A nanobody against a DUF5615 domain-containing protein

A phenylalanine ends a helix in the target, a DUF5615 domain-containing protein from Lewinellaceae. The site comprises the last turns of that helix, the following loop, a distant glutamate and the C-terminal tail. Every structure here is computed, and every effect on binding is a model's prediction rather than a measurement.

The target, possibly one domain of a longer protein: MKFLVDTQLPFKLAVALRRMGFEASHTTDYKNGHLLDDEKIREIAIENQQVIITKDADFFNAYILFGAPPKVLYLTFGNISNKALLTYFQDHFEAIYDLFDADSEIIELSRAGYADRTLST

The starting nanobody: EVQLVESGGGLVQAGGSLRLSCAASGSISSLSAMRWYRQAPGKQRELVASINARDIIKYVDSVKGRFTISRDNAENTLYLQMNSLKPEDTAVYYCWDYRLPKSASEYWGQGTQVTVSS

Backbone model:
Amino acid sequence: MKFLVDTQLPFKLAVALRRMGFEASHTTDYKNGHLLDDEKIREIAIENQQVIITKDADFFNAYILFGAPPKVLYLTFGNISNKALLTYFQDHFEAIYDLFDADSEIIELSRAGYADRTLST
Amino acid sequence: EVQLVESGGGLVQAGGSLRLSCAASGSISSLSAMRWYRQAPGKQRELVASINARDIIKYVDSVKGRFTISRDNAENTLYLQMNSLKPEDTAVYYCWDYRLPKSASEYWGQGTQVTVSS
């Protein structure tokens, strides 16, 4: 299972995920990646079978309208330091990975922990 | 802005059938995802069935094989065909609509009562 970290999130998050043993890239790994719009990012993720990690509501909204693929890890922390962000991923990401592997399609990660939003009420 | 009006509820014997309709009006030209929810007395509102903008359909396990969601884009109407009804299907059924304008907006109908007697 592969992950794509969106431009608005730090590159070091992709590095940290790789150090944890997961396959992860950042949008800046692509030529002109900082200029990719959300439509192109979704196309890349679908082609490469990647789960998008993002804080941008546009990916959540697209999931509501179109579903997976792509699957989405949607971050709703608000203001958060990179250190705190990495700590939340170290604490929760293995469980989040297992949910996606068990066919979950969209998961929210927040200060309260994670929640599976697949077919949410 | 979207307005939703449900109809087709009523009283039916267990094992019977009903067809619910939800007529959508207003800004209908945009892409939408639509859902049926239900709320039984004393319980939280729960998802029943959904159809997204790509016509991908999902059901909660308790209704699979008995309920069919569909929509008619020409009539801007969402349907729920409910077969093999059980007393536990008794609830107010709500139509839900989600559209992609600048601000993501969800819309709810007023609900239609379904009562299944044994």

Numbering runs sequentially along each chain, without an antibody scheme. Each mutant is built from and compared with the working design, the best so far. Replaced residues always belong to the binder, and the residues they touch belong to the target.

Problem. Binder Asn52 in CDR2 lies against target Leu65 and Phe66 and hydrogen-bonds to the Phe66 backbone. Leu100 in CDR3 touches Leu65. Give a verdict on Asn52Thr/Leu100Ile: tighter, looser or the same predicted binding?

Solution. Much looser, by prediction. The model cannot place the mutant reliably. Both new side chains branch next to the backbone, which could disturb the fit, but either might be responsible.

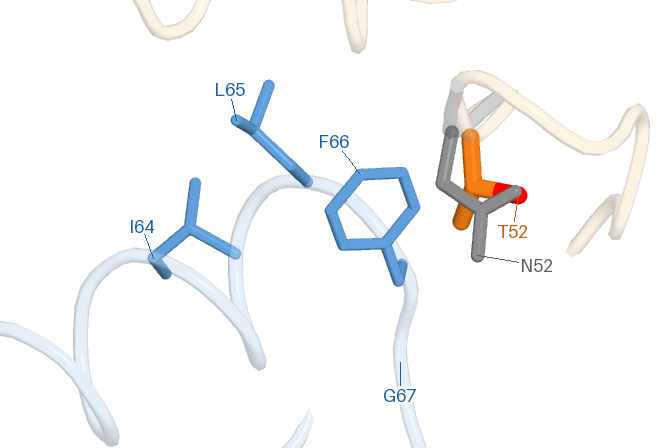
Asn52Thr is overlaid on the earlier pose near target Leu65 and Phe66, with the old side chain gray, the new one orange and target residues blue. Here and below, any dashes link polar atoms that lie close in one sampled model; the description keeps to bonds found in a majority of the models.

Problem. Tyr98 in CDR3 hydrogen-bonds to target Asn61 and rests on Ile64 and Leu65, while Asn52 and Leu100 touch the helix as before. Does Asn52Thr/Tyr98Phe/Leu100Ile enhance predicted binding?

Solution. No, it greatly reduces predicted binding, and no dependable pose emerges. The previous pair fails even with Tyr98 intact, so this says little about phenylalanine.

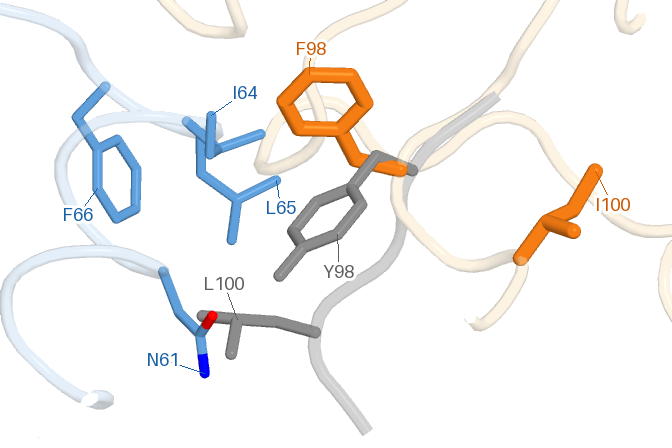
Tyr98Phe and Leu100Ile are overlaid on the earlier pose beside target Asn61, Ile64 and Leu65.

Problem. Arg54 in CDR2 leans on target Phe66, whose backbone Asn52 hydrogen-bonds. Would Asn52Ile/Arg54Glu be preferred over the working design?

Solution. No, the working design is predicted to bind far better. The mutant's placement is uncertain. Isoleucine cannot make a side-chain hydrogen bond and glutamate reverses a charge, so either could be costly.

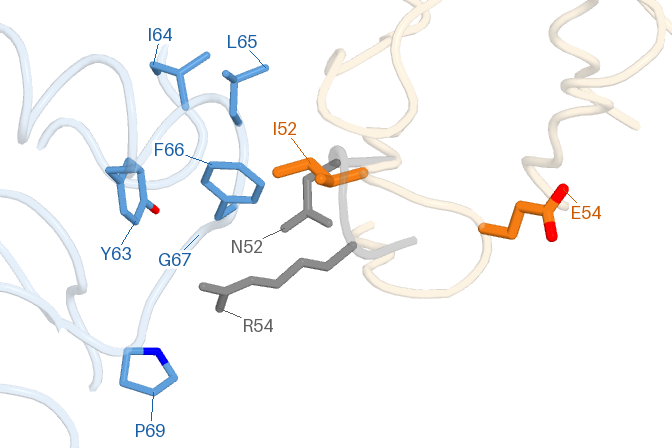
Asn52Ile and Arg54Glu are overlaid on the earlier pose near target Leu65, Phe66 and Gly67.

Problem. In CDR1, Leu31 touches target Phe66 and Ala33 touches Leu65. Tyr98 meets Asn61, Ile64 and Leu65. Estimate whether Leu31Tyr/Ala33Asp/Tyr98Arg improves, impairs or maintains binding.

Solution. It likely impairs binding severely, with no trustworthy complex predicted. Burying charges against this hydrophobic patch would be expensive, though the individual effects cannot be separated.

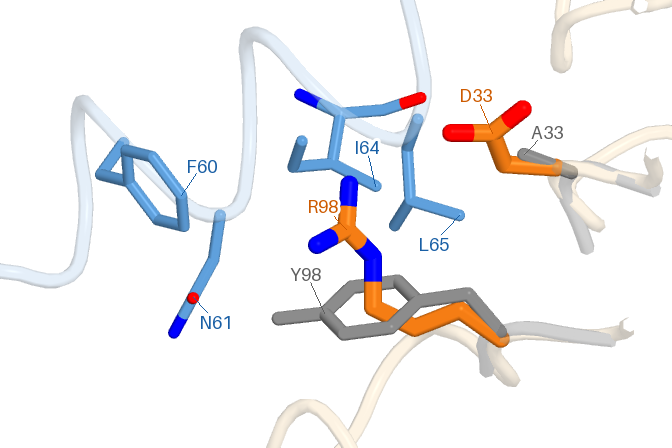
Tyr98Arg and Ala33Asp are overlaid on the earlier pose by target Asn61, Ile64 and Leu65.

Problem. Ser50 in CDR2 only grazes target Leu119, and Tyr98 lies along the helix. Is Ser50Gly/Tyr98Asp an improvement in predicted binding?

Solution. No, it is a long step backward in the model, which finds no convincing arrangement. Aspartate probably covers Ile64 and Leu65 poorly, and glycine may also loosen CDR2.

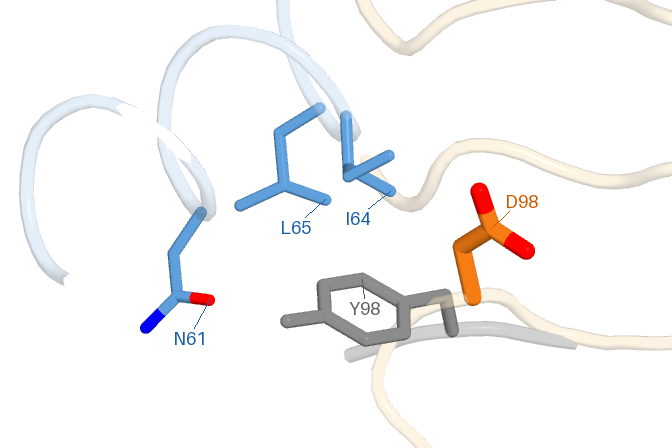
Tyr98Asp is overlaid on the earlier pose beside target Asn61, Ile64 and Leu65.

Problem. Tyr59 in CDR2 has no lasting contact with the target, and Ala104 in CDR3 just brushes Asn61. Does Tyr59Val/Ala104Asn represent an improvement in predicted binding?

Solution. Yes, a predicted improvement, and it becomes the working design. Asn104 rests against Asn61, while Val59 lightly touches Thr121. Binder Arg35 now meets Leu119 and binder Val60 meets Thr121, although Asn52 loses Leu65. A closer fit to the tail may contribute, but neither replacement is tested alone.

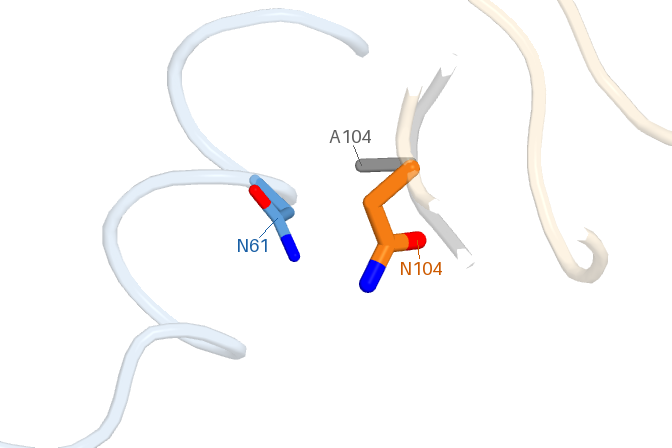
Ala104Asn is shown with target Asn61.

Problem. Arg54 touches target Phe66 and Leu100 touches Leu65. Tyr98 hydrogen-bonds to Asn61 and lies against Asn61, Ile64 and Leu65. Give a verdict on Arg54Tyr/Tyr98Trp/Leu100Phe: tighter, looser or the same predicted binding?

Solution. Far looser, the model predicts, and the pose is unreliable. Added aromatic bulk may crowd the helix, although no single ring can be blamed.

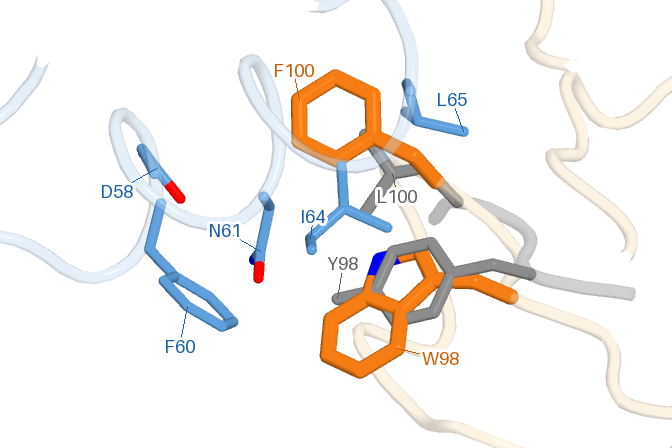
Tyr98Trp and Leu100Phe are shown near target Asn61, Ile64 and Leu65.

Problem. Tyr98 has those same contacts, Asn104 rests on target Asn61, and Pro101 in CDR3 makes no consistent contact. Does Tyr98Phe/Pro101Gly/Asn104Ala enhance predicted binding?

Solution. Yes, it enhances predicted binding and becomes the working design. Phe98 keeps Asn61 and Ile64 but gives up the hydrogen bond and Leu65. The restored Ala104 touches Asn61, as Leu100 now does, while Arg35 slips away from Leu119. Gly101 still has no steady partner but may let the loop settle differently. The credit cannot be divided, yet neither the tyrosine hydroxyl nor Asn104 appears essential.

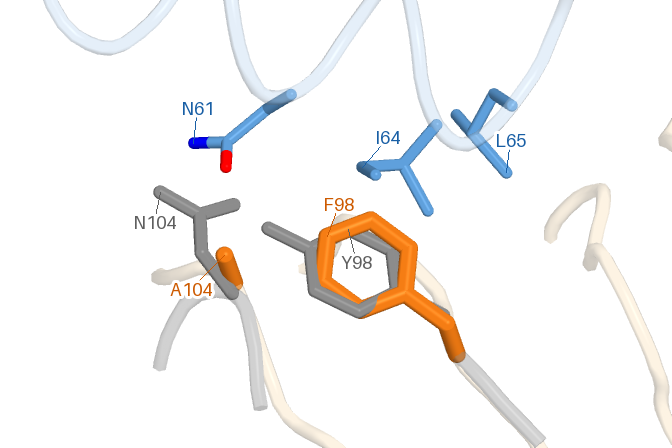
Tyr98Phe and Asn104Ala are shown with target Asn61, Ile64 and Leu65.

Problem. Ala33 touches target Leu65, Asn52 touches and hydrogen-bonds to Phe66, and Leu100 spans Asn61 and Leu65. Would Ala33Tyr/Asn52Val/Leu100His be preferred over the working design?

Solution. No, the working design is expected to bind much better. The mutant has no credible pose. Crowding at 33, a lost hydrogen bond at 52 and added polarity at 100 are all plausible causes.

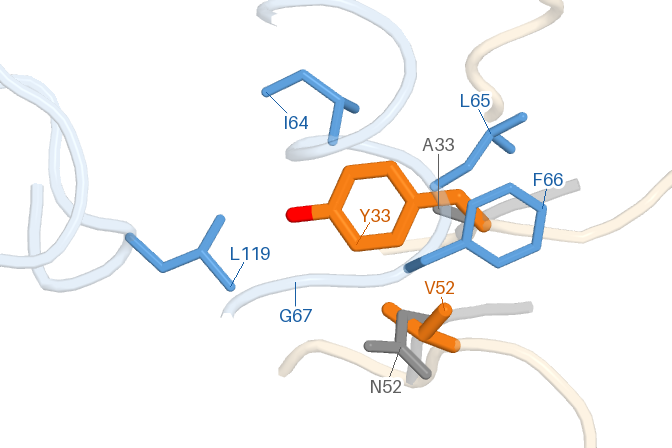
Asn52Val and Ala33Tyr are overlaid on the earlier pose near target Leu65 and Phe66.

Problem. Phe98 lies against target Asn61 and Ile64. Estimate whether Phe98Pro improves, impairs or maintains binding.

Solution. It likely impairs binding greatly, leaving the model unsure of the complex. Proline removes the aromatic surface and constrains the backbone, and either could unseat CDR3.

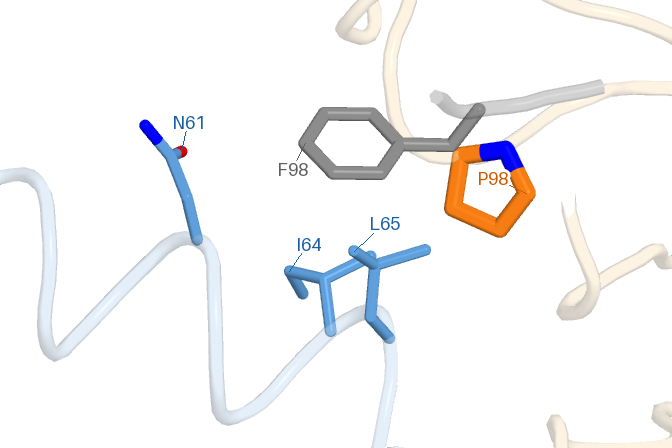
Phe98Pro is overlaid on the earlier pose beside target Asn61, Ile64 and Leu65.

Problem. Ala33 and Leu100 both touch target Leu65, Leu100 also reaches Asn61, and Asn52 bonds to the Phe66 backbone. Is Ala33Ser/Asn52Ser/Leu100Met an improvement in predicted binding?

Solution. No, it is a large predicted step backward, without a reliable pose. Each replacement is chemically mild, so their joint failure suggests an exacting fit around the helix end.

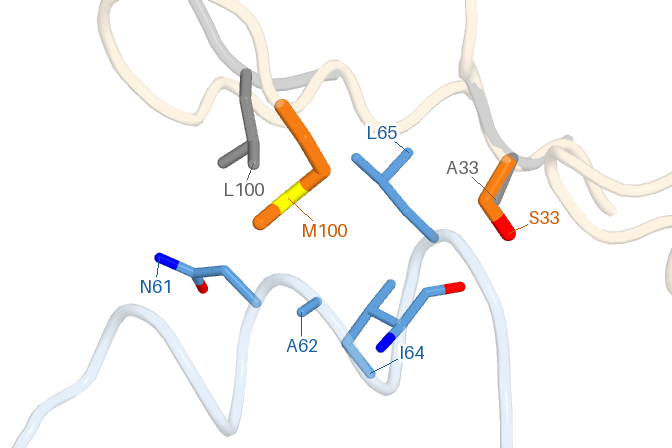
Leu100Met and Ala33Ser are overlaid on the earlier pose near target Asn61 and Leu65.

Problem. Arg35 in CDR1 skims target Ile64 and Leu119. Lys58 in CDR2 touches Leu119 and forms a salt bridge with Glu105. Does Arg35Phe/Lys58His represent an improvement in predicted binding?

Solution. No, the model predicts a severe regression and cannot settle on a placement. Histidine is shorter than lysine and mostly neutral, so it probably forfeits the salt bridge, though Arg35Phe may also hurt.

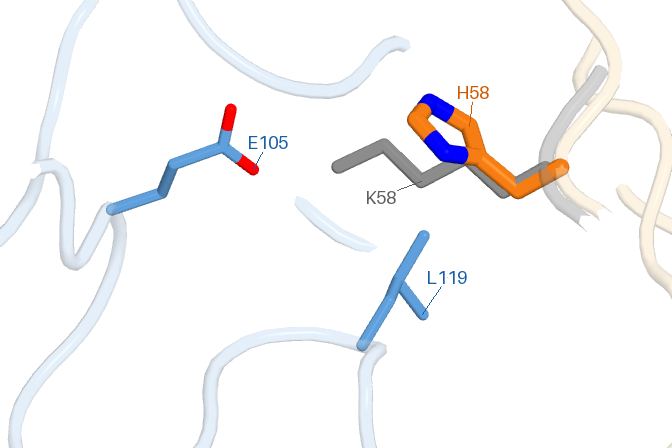
Lys58His is overlaid on the earlier pose by target Glu105 and Leu119.

Problem. The methyl group of Ala33 meets target Leu65. Give a verdict on Ala33Leu: tighter, looser or the same predicted binding?

Solution. Much looser in the prediction, with no secure pose. Leucine is also hydrophobic, so lack of room is the likely trouble.

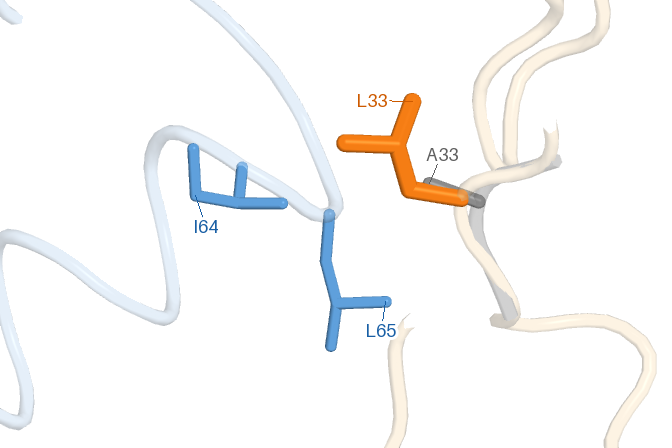
Ala33Leu is overlaid on the earlier pose beside target Ile64 and Leu65.

Problem. Ala53 in CDR2 makes a backbone-to-backbone hydrogen bond with target Leu65 and touches Leu65 and Phe66. Ala33 meets Leu65, and Arg54 meets Phe66. Does Ala33Tyr/Ala53Phe/Arg54Val enhance predicted binding?

Solution. No, it sharply reduces predicted binding, and the pose is in doubt. Since leucine already fails at 33, the larger tyrosine might suffice, leaving the other replacements unjudged.

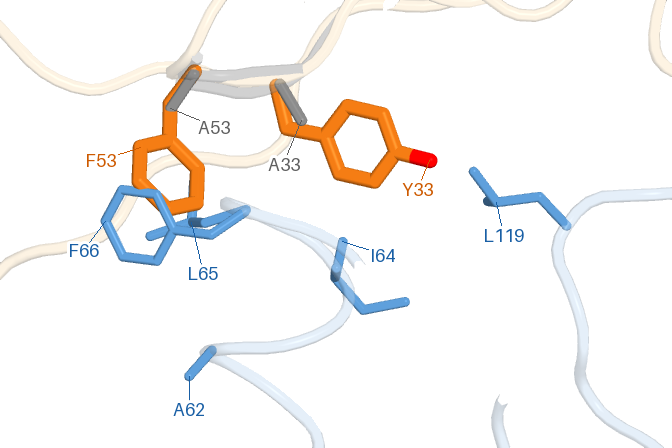
Ala53Phe and Ala33Tyr are overlaid on the earlier pose near target Leu65 and Phe66.

Problem. Phe98 still covers target Asn61 and Ile64. Would Phe98Met be preferred over the working design?

Solution. No, the working design is predicted to bind far better, and the mutant cannot be placed with confidence. Hydrophobicity alone seems insufficient, perhaps because a flexible chain cannot supply a ring's flat, rigid face.

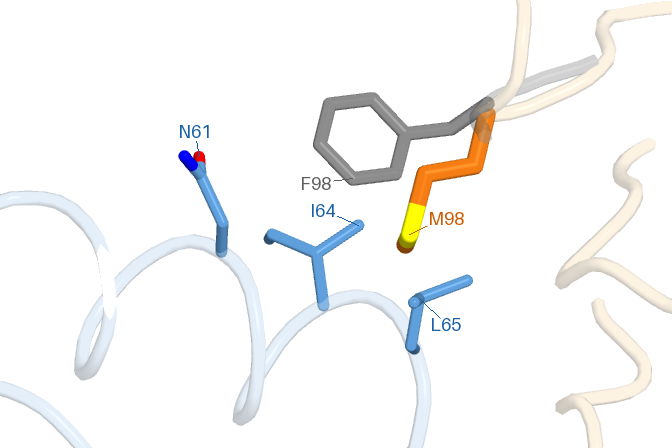
Phe98Met is overlaid on the earlier pose beside target Asn61, Ile64 and Leu65.

Problem. Asn52 rests on target Phe66 and hydrogen-bonds to its backbone. Estimate whether Asn52Thr improves, impairs or maintains binding.

Solution. It likely improves binding, and the mutant becomes the working design. Thr52 retains both interactions. Binder Arg54 gains hydrogen bonds to the backbone of target Gly67 and Pro69, and Arg35 regains Leu119. The compact threonine may seat CDR2 better while still offering a hydroxyl. This casts suspicion on Leu100Ile in the earlier mutants containing Thr52, although their background also differs.

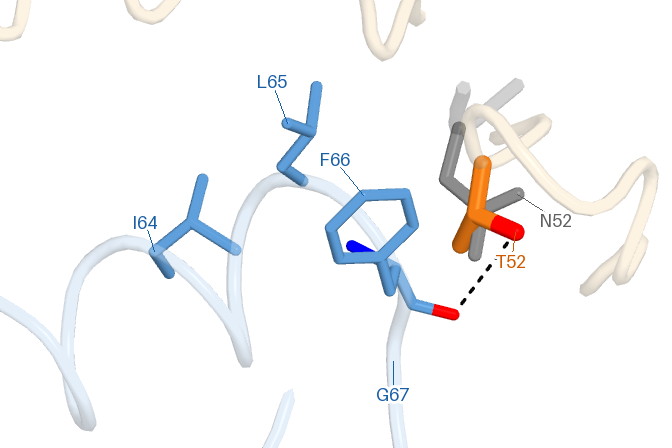
Asn52Thr is shown with target Leu65, Phe66 and Gly67.

Problem. Phe98 now touches target Asn61, Ile64 and Leu65. Is Phe98Thr an improvement in predicted binding?

Solution. No, it is a major step backward by prediction, with no believable pose. Threonine is probably too small and polar to stand in for the ring.

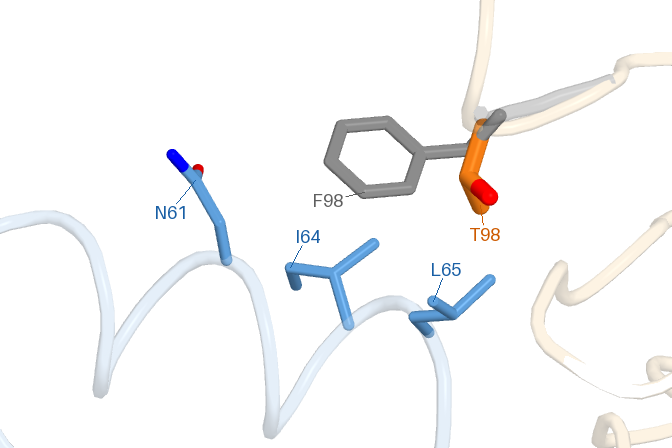
Phe98Thr is overlaid on the earlier pose beside target Asn61, Ile64 and Leu65.

Problem. Thr52 lies against target Phe66 and hydrogen-bonds to its backbone. Does Thr52Val represent an improvement in predicted binding?

Solution. No, it is a large predicted regression. The nanobody takes a different pose, with Val52 against Asn61, Ile64 and Leu65. Valine has nearly threonine's shape but lacks the hydroxyl, suggesting that the hydrogen bond helps fix the binder's position.

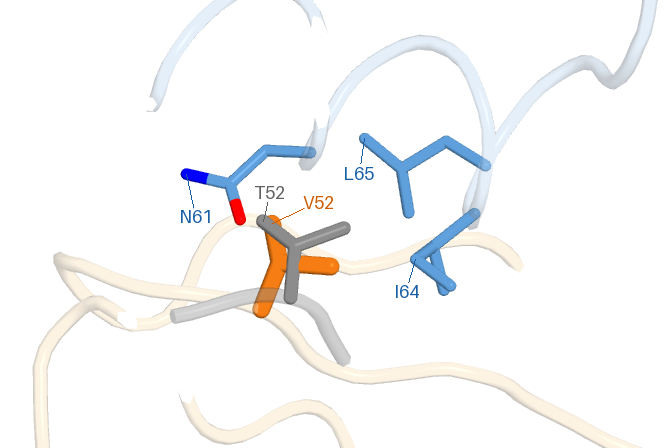
Thr52Val is shown with the old binder laid onto the new pose, near target Asn61, Ile64 and Leu65.

The best design overall carries Asn52Thr/Tyr59Val/Tyr98Phe/Pro101Gly. It has a confidently modelled interface and is predicted to bind far better than the starting nanobody.

Its sequence: EVQLVESGGGLVQAGGSLRLSCAASGSISSLSAMRWYRQAPGKQRELVASITARDIIKVVDSVKGRFTISRDNAENTLYLQMNSLKPEDTAVYYCWDFRLGKSASEYWGQGTQVTVSS

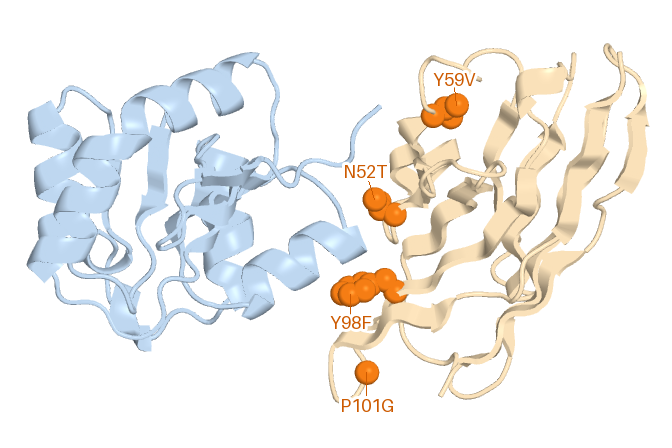
The final complex shows the target in pale blue, the binder in pale orange and side chains that differ from the start as orange spheres.

The predictions favor close, largely nonpolar cover for target Asn61, Ile64, Leu65 and Phe66. Binder position 98 wants a ring, phenylalanine or tyrosine, and position 33 is best left as alanine. Leu31, Trp96, Leu100 and Ala104 complete that cover, though none is tested alone.

At the helix end, the predictions favor partners for the target's backbone. Binder 52 suits a small hydrogen-bonding side chain, with threonine preferred to asparagine. Ala53 bonds to target Leu65, and Arg54 to Phe66, Gly67 and Pro69. Farther out, binder Lys58 pairs with target Glu105, binder Arg35 and Leu47 touch Leu119, and binder Lys58, Val60 and Asp61 hold Thr121.

The predictions argue against bulk at binder 33, valine at 52, and proline, methionine or threonine at 98. Charges against the hydrophobic patch, replacing Leu100 and losing the Lys58 salt bridge also look unfavorable, but that evidence comes only from combined replacements.